Reading an antibody Fv against bacterial thioredoxin, one variant at a time

The target is thioredoxin from Bacteria, a small protein that carries out thiol-disulfide exchange in the cell. The binder is an antibody Fv, a heavy variable domain (H:) paired with a light one (L:). Structures and binding outcomes alike are computed estimates based on predicted interfaces; nothing here has been measured.

Target sequence: MSDAIVHTSDASFEQDVLTADGPVLVDFWAAWCGPCKMIAPVLDELAQEYEGKIKICKMDVDANKETPAKFNIRGIPTLIIFKNGSAEGTKVGALSKAQLKEFIDANV

Starting design, heavy then light chain: VH: QVQLVQSGAEVKKPGASVKVSCKASGYTRNIKVIHWVRQAPGQGLEWMGNIYRDGVVINYAEKFKNRVTMTRDTSISTAYMELSRLRSDDTAVYYCARLGGKNALDYWGQGTLVTVSS VL: DIVMTQSPLSLPVTPGEPASISCRSSQNLVDRNGNNRLEWYLQKPGQSPQLLIYKASNRASGVPDRFSGSGSGTDFTLKISRVEAEDVGVYYCFQNFQGSRTFGQGTKVEIK

Backbone model:
């Protein structure tokens, strides 16, 4: 299973993200989003590299309307890091691997 | 280690609102969620809702969703539950409880008696 | 909402004897991490509720080992191997799955 990345939904977000034991990075994306596709393989790499340090989840904003609205997702990709039931950091737009690592490191 | 101290008892008339506070002290970083639970005299526990630490995710029980508002002020480690349009069957003890690191309600406030009478 | 049904609702006991309380949920309580999101609480007379069991079978800190929880999915049991006088009160099961939470009706345990 690819296995390291969790595909979360409105129905499972509490369990996947908010009550998780450690920090969680959530990627809000859609299939039509070119920049989202550009960072997808980078997130797959980082999920392996940061195993045990941060959990990576993805939420399809077309299939899930409630959670993106609650967090005021205005553009995609949007990356949010959650810790202890709270959003702790946000980045909007495609980021390089180096930028993503910097974002993760600043928030774990 | 964690203490939840609630505001004092209140007497209200029908149609009024009440706002109960729940202040956390001690090791508060592990408080992911504050839950609100009430108990009418001689009755069982009734879950009212919960609020996550950043105040963005809130779940309300269907029975209360049109009359209850839950908020948090993290700067003073305090959660609030406000119940509006009170009626006599809202007379109850109101509890706050935290969801901690084991994802269970391991610490409870002392309870706040709210009496609604004409 | 997930309906939680306790049985019995009243349980008179003789000290030193075992007691058993059943709790059934209208939906499966196993979460995406494989945990049963079922908790047991005791409310002693005049006190706030206190956690006894979390994730169906784990005793909370300070809870005597005469208390044990079991079950999975929709059917759960709390057992007290030897009831003591301080065990009187109302026992509640609670589903802490996600979204809207619910308590069972409560089981009043009292000395007969």
């Amino acid at each position: 299973m690819s296995d390291a990345i969790v595909h979360t939904s409105d129905a499972s977000f509490e369990q996947d993200v908010l009550t998780a034991d450690g920090p969680v990075l959530v990627d809000f994306w859609a299939a039509w989003c070119g920049p989202c596709k550009m960072i997808a393989p980078v997130l797959d790499e980082l999920a392996q590299e940061y195993e045990g340090k941060i959990k990576i989840c993805k939420m399809d904003v077309d299939a899930n309307k409630e959670t993106p609205a609650k967090f005021n997702i205005r553009g995609i990709p949007t990356l949010i890091i959650f810790k202890n039931g709270s959003a702790e950091g946000t980045k909007v737009g495609a980021l390089s691997k180096a930028q993503l690592k910097e974002f993760i490191d600043a928030n774990v | 280690q964690v203490q939840l101290v609630q505001s004092g008892a209140e007497v209200k008339k029908p149609g009024a609102s009440v706002k109960v506070s729940c202040k956390a002290s001690g090791y508060t970083r592990n408080i992911k969620v504050i839950h609100w639970v009430r108990q009418a005299p001689g009755q069982g526990l009734e879950w009212m809702g919960n609020i996550y630490r950043d105040g963005v995710v809130i779940n309300y029980a269907e029975k209360f969703k049109n009359r209850v508002t839950m908020t948090r002020d993290t700067s003073i480690s305090t959660a609030y539950m406000e119940l509006s349009r009170l009626r006599s069957d809202d007379t109850a003890v109101y509890y706050c409880a935290r969801l901690g690191g084991k994802n269970a309600l391991d610490y409870w406030g002392q309870g706040t008696l709210v009496t609604v009478s004409s | 909402d997930i309906v939680m049904t306790q049985s019995p609702l009243s349980l008179p006991v003789t000290p030193g004897e075992p007691a058993s309380i059943s709790c059934r949920s209208s939906q499966n309580l196993v979460d995406r991490n494989g945990n049963n999101r079922l908790e047991w609480y005791l409310q002693k007379p005049g006190q706030s509720p206190q956690l006894l069991i979390y994730k169906a079978s784990n005793r909370a800190s300070g809870v005597p080992d005469r208390f044990s929880g079991s079950g999975s999915g929709t059917d759960f049991t709390l057992k007290i191997s030897r009831v003591e006088a301080e065990d009187v009160g109302v026992y509640y099961c609670f589903q802490n799955f996600q979204g809207s939470r619910t308590f069972g009706q409560g089981t009043k345990v009292e000395i007969k």

Residues are numbered sequentially along each chain, and those without a prefix belong to the target. The modelled site centers on the helix carrying S12, E14, Q15, D16 and L18, and continues through T19 and A20. To one side lie K70 and F71; to another, the edge formed by K83, N84, G85, S86, A87 and E88. It is a mixed surface: a few greasy patches, acids at E14, D16 and E88, and exposed backbone. In the starting model the heavy chain covers L18, F71 and the K83–E88 edge, while the light chain sits over the S12–D16 stretch.

The first variant is H:R53I+H:N59T. For it, we'd expect binding to be on par with the best design so far, which stays the starting design. H:R53 begins with side-chain H-bonds to the backbone of K83 and N84 and a salt bridge with E88; isoleucine only grazes S86. H:N59 merely brushes E14, and threonine loses even that. The H:D54 bond to the backbone of A87 goes too. The contacts don't explain why so much can vanish at so little predicted cost.

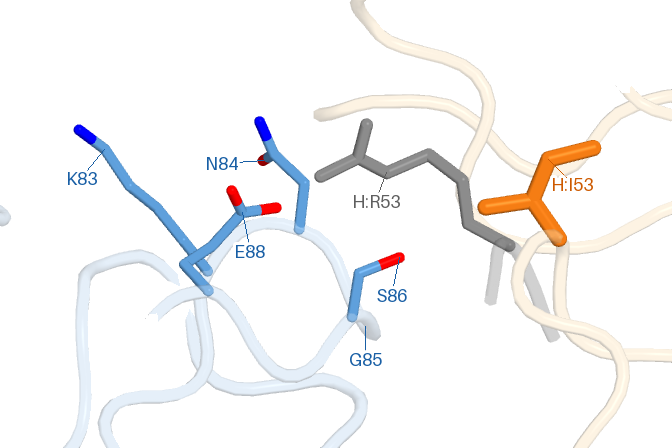
Close-up of H:R53I, with the old side chain in gray, the new one in orange and target residues K83, N84, G85, S86 and E88 in blue. Dashes in these pictures mark polar contacts in a single prediction; some don't hold up in repeat predictions, and the text doesn't count them.

Next comes H:Y52F. Summary for H:Y52F: a predicted improvement, so F52 is carried forward. Tyrosine H-bonds to E14 and lies against E14, L18 and T19. Phenylalanine lacks the hydroxyl and so loses the bond, but its ring keeps the same neighbors. H:V57 also lets go of F71, and L:D31 of Q15. The contacts show only losses, so they don't account for the gain.

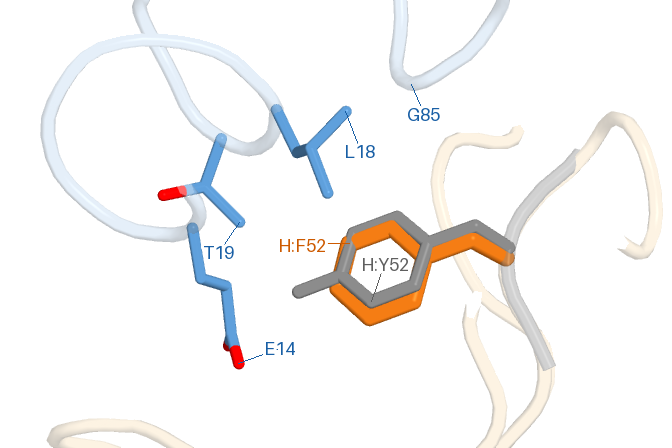
Close-up of H:Y52F with target residues E14, L18, T19 and G85.

The third variant is H:N30D+L:F97D. It should bind the target less tightly than the best design so far, according to the prediction, and it is not kept. H:N30 sits at the edge near N84, and aspartate makes the same slight contact. L:F97 holds Q15 through a backbone H-bond; with aspartate that bond is gone, leaving only a faint touch on E14 and Q15. An acid near E14 probably suits the site poorly, though the paired swaps can't be separated.

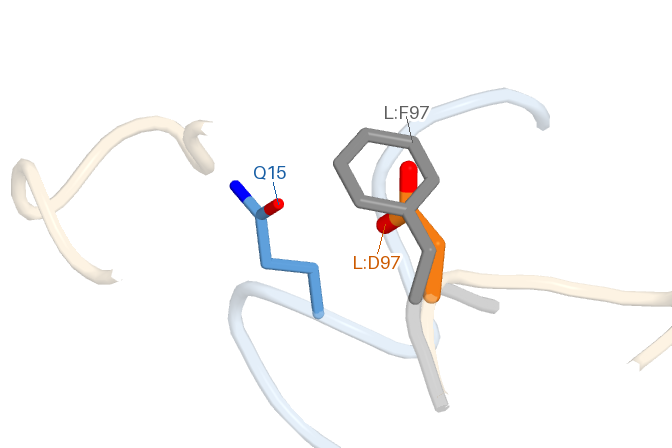
Close-up of L:F97D with target residue Q15.

Now L:Q98N, a swap between close relatives. L:Q98N is predicted to make binding much weaker, and Q98 stays. The glutamine side chain H-bonds to the backbone of A11 and to Q15, and rests against Q15. Asparagine has the same amide on a shorter chain, and the model can't place it reliably, so its contacts can't be read. A plausible inference is that the shorter side chain can't reach what glutamine reaches.

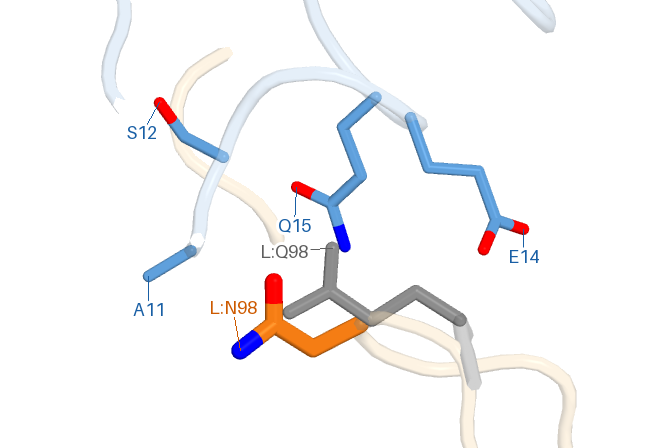
Close-up of L:Q98N, laid onto the earlier design's pose, with target residues A11, S12, E14 and Q15.

The next variant is H:V57F+H:L99D. Binding to the target is what is examined here, and the predicted result is a gain over the best design so far; both swaps are carried forward. V57 rests on L18 alone, while the larger phenylalanine reaches E14 as well. H:L99 only skims T19, and aspartate makes no steady contact. H:N59 gains an H-bond to E14, while H:D54 loses its bond to the backbone of A87. The wider aromatic contact may help, but this variant alone can't say which swap matters.

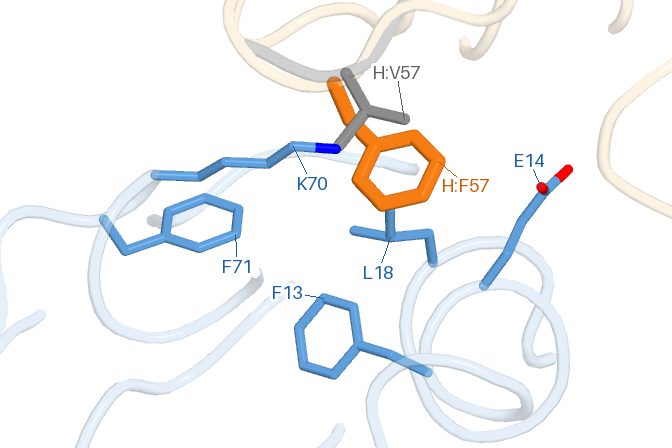
Close-up of H:V57F with target residues F13, E14, L18, K70 and F71.

H:F52Y puts tyrosine back at position 52, now beside F57. H:F52Y is likely an improvement, by the same kind of prediction, and Y52 is carried forward. The H-bond to E14 returns, and the ring now lies against E14, L18 and G85 rather than T19. Nearby, H:D54 regains the backbone of A87 and F57 reaches F13. The restored polar contact with E14 may contribute. Since the opposite swap was also favored earlier, the hydroxyl's worth seems to depend on its surroundings.

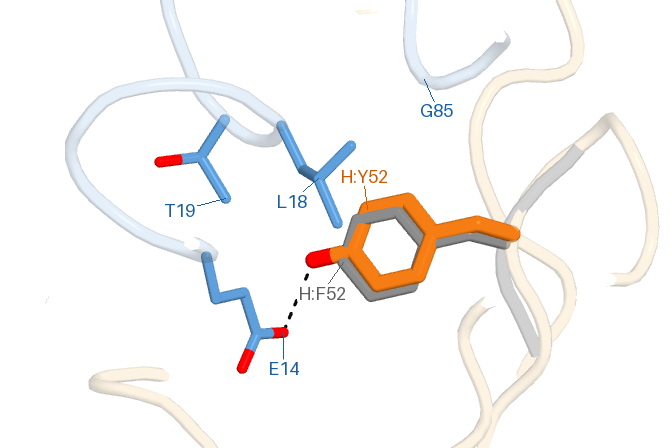
Close-up of H:F52Y with target residues E14, L18, T19 and G85.

Over on the light chain, the swap is L:R32Y. For this variant, we'd expect binding to be far weaker than that of the best design so far, so R32 stays. Arginine forms a salt bridge with D16, touches S12 and makes a backbone H-bond to Q15. Tyrosine keeps the backbone bond and the S12 contact, and adds contact with Q15, but has no positive charge for D16. Losing that charge pairing is the likeliest reason, though H:D54 also loses its bond to A87.

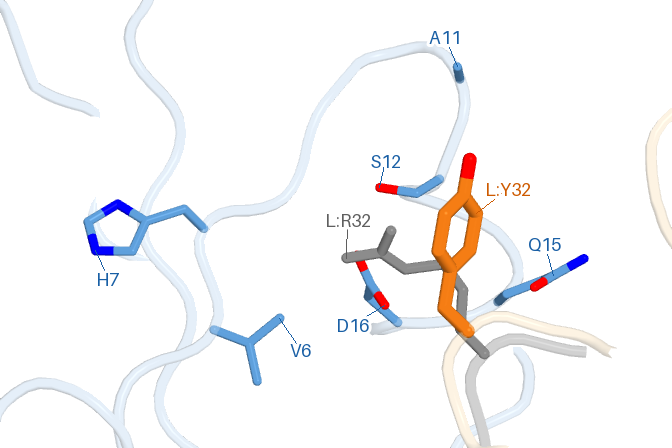
Close-up of L:R32Y with target residues V6, H7, A11, S12, Q15 and D16.

H:K32L+L:R37Q changes a basic residue on each chain. Summary for H:K32L+L:R37Q: a large predicted setback, and neither swap is kept. The H:K32 side chain H-bonds to the backbone of T19 and A20. Leucine still rests on N84 but can't form those bonds. L:R37 only skims T19, and glutamine loses the contact. H:R53 also loses its salt bridge with E88. Leucine's lack of polarity may be the main problem, but the two swaps aren't isolated.

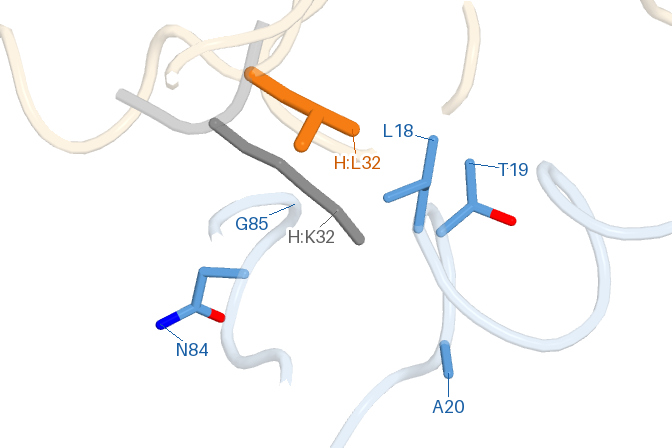
Close-up of H:K32L with target residues L18, T19, A20, N84 and G85.

H:N50R places a long, charged side chain where a small polar one sits close to E14. This variant should bind the target far less tightly than the best design so far, the prediction says, and N50 stays. Asparagine itself makes only marginal contact with E14. The arginine has no dependable modelled position, so its contacts are unknown. Its charge would seem to suit E14, so its bulk is the more likely trouble.

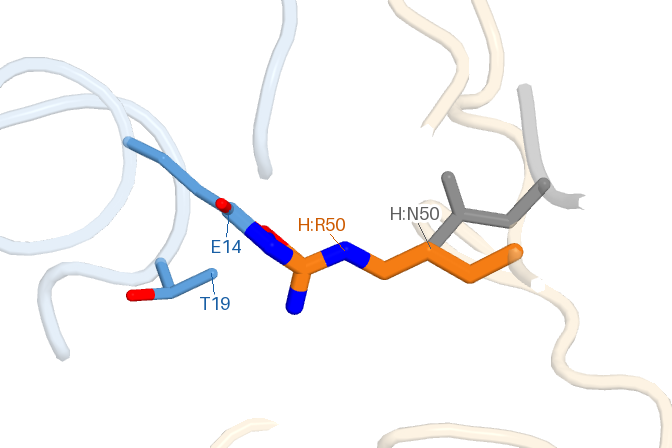
Close-up of H:N50R with target residues E14 and T19.

H:Y52E returns to position 52 with an acid. H:Y52E is predicted to make binding much weaker, and Y52 stays. Tyrosine H-bonds to E14 and lies over E14, L18 and G85. The model gives no trustworthy placement for glutamate, so no new contacts can be described. The likely reason is that a negative charge is poorly matched to a spot beside E14, and that the aromatic ring is lost.

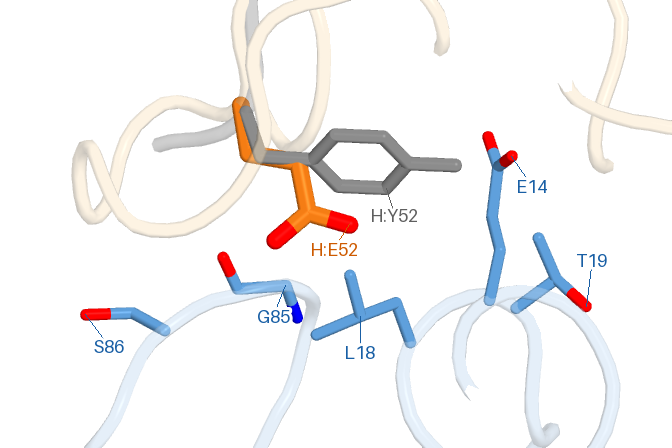
Close-up of H:Y52E, laid onto the earlier design's pose, with target residues E14, L18, T19, G85 and S86.

At position 53, the swap is H:R53Y. Binding to the target is again what is examined, and the predicted result is parity with the best design so far, which is unchanged. Arginine's bonds to K83, N84 and G85 and its salt bridge with E88 all go, and tyrosine settles on nothing. On the light chain, L:N33 gains an H-bond to the target's K55, and L:K55 a salt bridge with D21. These may compensate, but H:R53I+H:N59T also holds level without them, so the contacts leave the tolerance here partly unexplained.

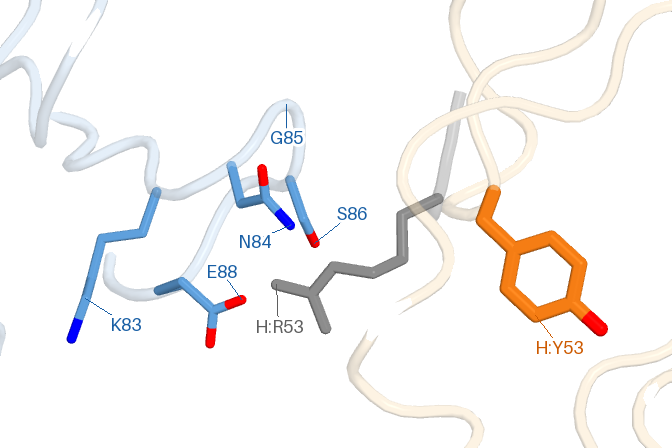
Close-up of H:R53Y with target residues K83, N84, G85, S86 and E88.

H:V56L exchanges one greasy side chain for a slightly larger one. H:V56L is likely a wash, in the model's estimate, and V56 stays. Valine touches K70 and F71; leucine keeps F71 but leaves K70. Some H-bonds from H:K32 and H:R53 disappear, while H:D54 gains one to S86 and the light chain gains contacts with K55 and D21. The similar greasy character of the two side chains probably explains the level result.

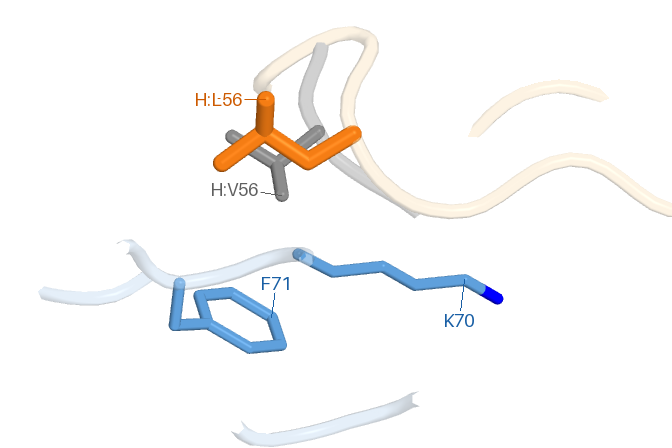
Close-up of H:V56L with target residues K70 and F71.

L:N33R lengthens a side chain and adds a charge. For this variant, we'd expect binding to be on par with that of the best design so far, and N33 stays. Asparagine H-bonds to the backbone of Q15. Arginine does the same, and adds an H-bond to T19 and contact with A20, while L:D31 drops away from Q15. The gains and the loss may roughly cancel.

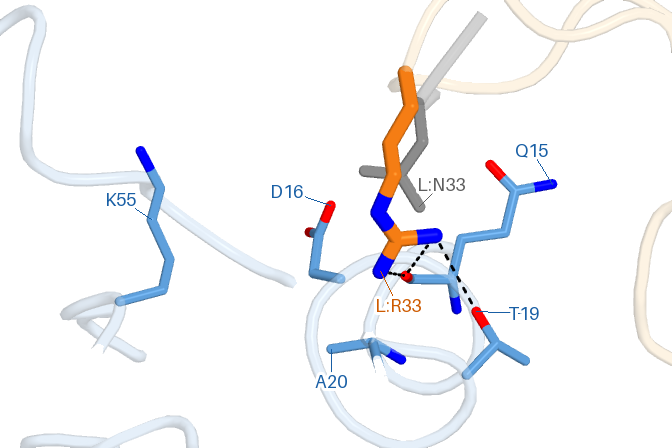
Close-up of L:N33R with target residues Q15, D16, T19, A20 and K55.

H:F57Y keeps the ring and adds a hydroxyl. Summary for H:F57Y: a neutral change, as predicted, and F57 stays. Both side chains lie against F13, E14, L18 and K70, so the shared aromatic ring is probably what counts. The hydroxyl brings no new contact, and H:D54 and L:N33 each lose an H-bond to the target's backbone.

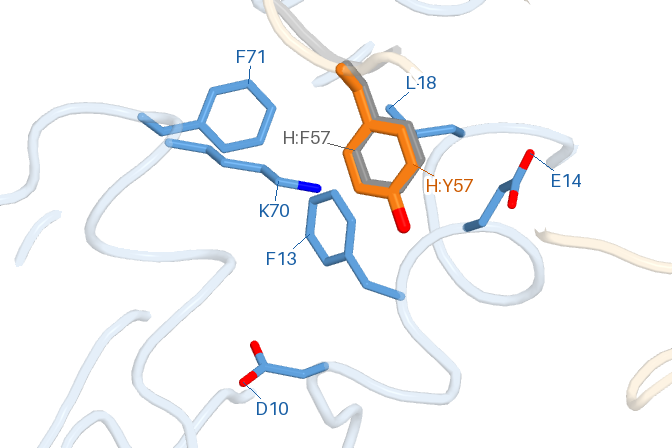
Close-up of H:F57Y with target residues D10, F13, E14, L18, K70 and F71.

L:R37H alters the light-chain residue that skims T19. The variant should bind the target less tightly than the best design so far, on the computed estimate, and R37 stays. Histidine gains an H-bond to Q15 and rests against it. Yet L:R32 loses its own backbone bond to Q15 and its contact with S12, and L:D31 leaves Q15. The new contact seems to come at the expense of better-placed neighbors.

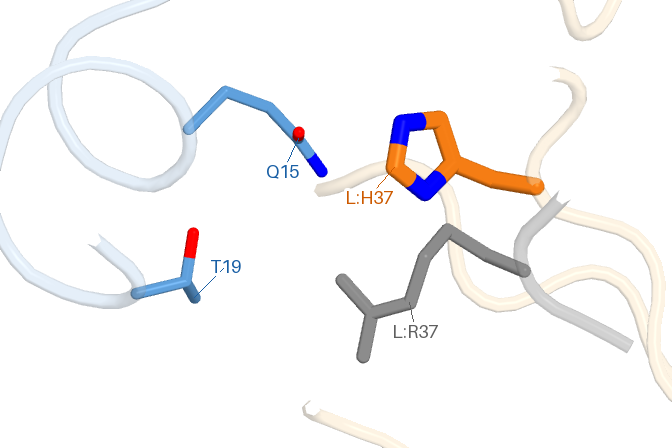
Close-up of L:R37H with target residues Q15 and T19.

H:F57V restores the original valine at position 57, with D99 still in place. H:F57V is predicted to make binding weaker, and F57 stays. Valine keeps L18 and picks up F71, but gives up F13, E14 and K70, and H:R53 loses its backbone bond with G85. The smaller side chain probably covers too little. This variant isolates position 57, so it supports a real share for F57 in the earlier paired gain.

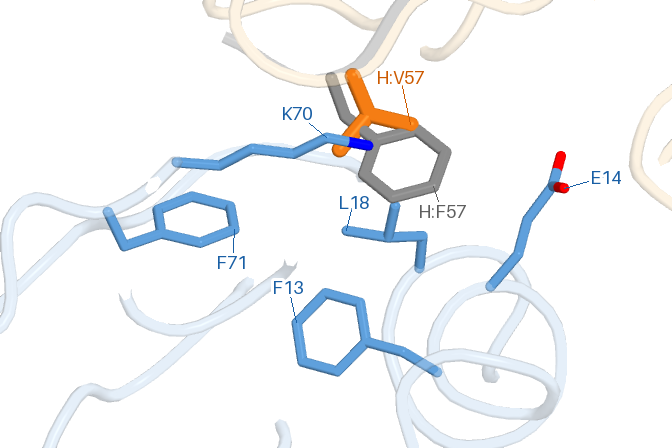
Close-up of H:F57V with target residues F13, E14, L18, K70 and F71.

The overall best is therefore the starting design plus H:V57F and H:L99D, with tyrosine again at H:52. It is predicted to bind far better than the start.

Final design, heavy then light chain: VH: QVQLVQSGAEVKKPGASVKVSCKASGYTRNIKVIHWVRQAPGQGLEWMGNIYRDGVFINYAEKFKNRVTMTRDTSISTAYMELSRLRSDDTAVYYCARDGGKNALDYWGQGTLVTVSS VL: DIVMTQSPLSLPVTPGEPASISCRSSQNLVDRNGNNRLEWYLQKPGQSPQLLIYKASNRASGVPDRFSGSGSGTDFTLKISRVEAEDVGVYYCFQNFQGSRTFGQGTKVEIK

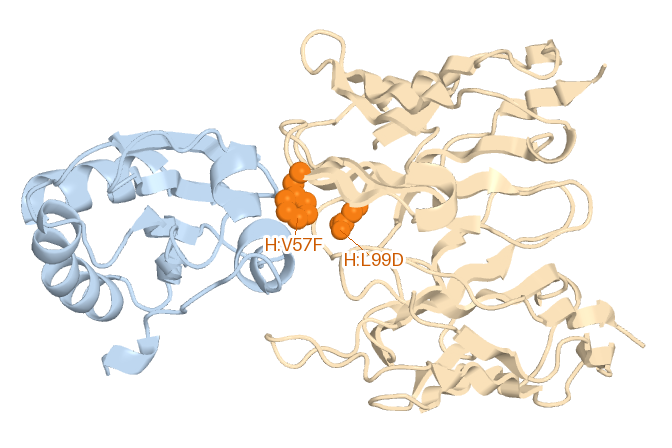
The whole final complex, with the target in pale blue, the binder in pale orange and the side chains that differ from the start as orange spheres.

What does this target want from a binder? Over L18 and its neighbors, the predictions favor aromatic side chains. At H:57, phenylalanine and tyrosine rank alike and valine falls behind. At H:52 an aromatic also fits, with tyrosine preferred once F57 and D99 are present and phenylalanine preferred before that; glutamate, beside E14, is strongly disfavored. Next door, H:50 appears to want something small, since arginine there is very costly.

On the light chain, the predictions favor a positive charge at L:32 to meet D16, and the full length of glutamine at L:98 to reach A11 and Q15. L:R37 is best left alone, even though it touches little. H:K32 looks valuable for its bonds to the T19 and A20 backbone, and an acid at L:97 looks unwise, but both lessons come from paired swaps and remain tentative. The separate effect of H:L99D is unknown.

Other positions are forgiving. H:53 accepts very different side chains, H:56 takes valine or leucine, and L:33 takes asparagine or arginine, all at little predicted cost. So a long list of contacts doesn't prove that a residue matters. The things to avoid are added negative charge beside E14, bulk at H:50, and shortened or uncharged replacements where the light chain grips the S12–D16 helix.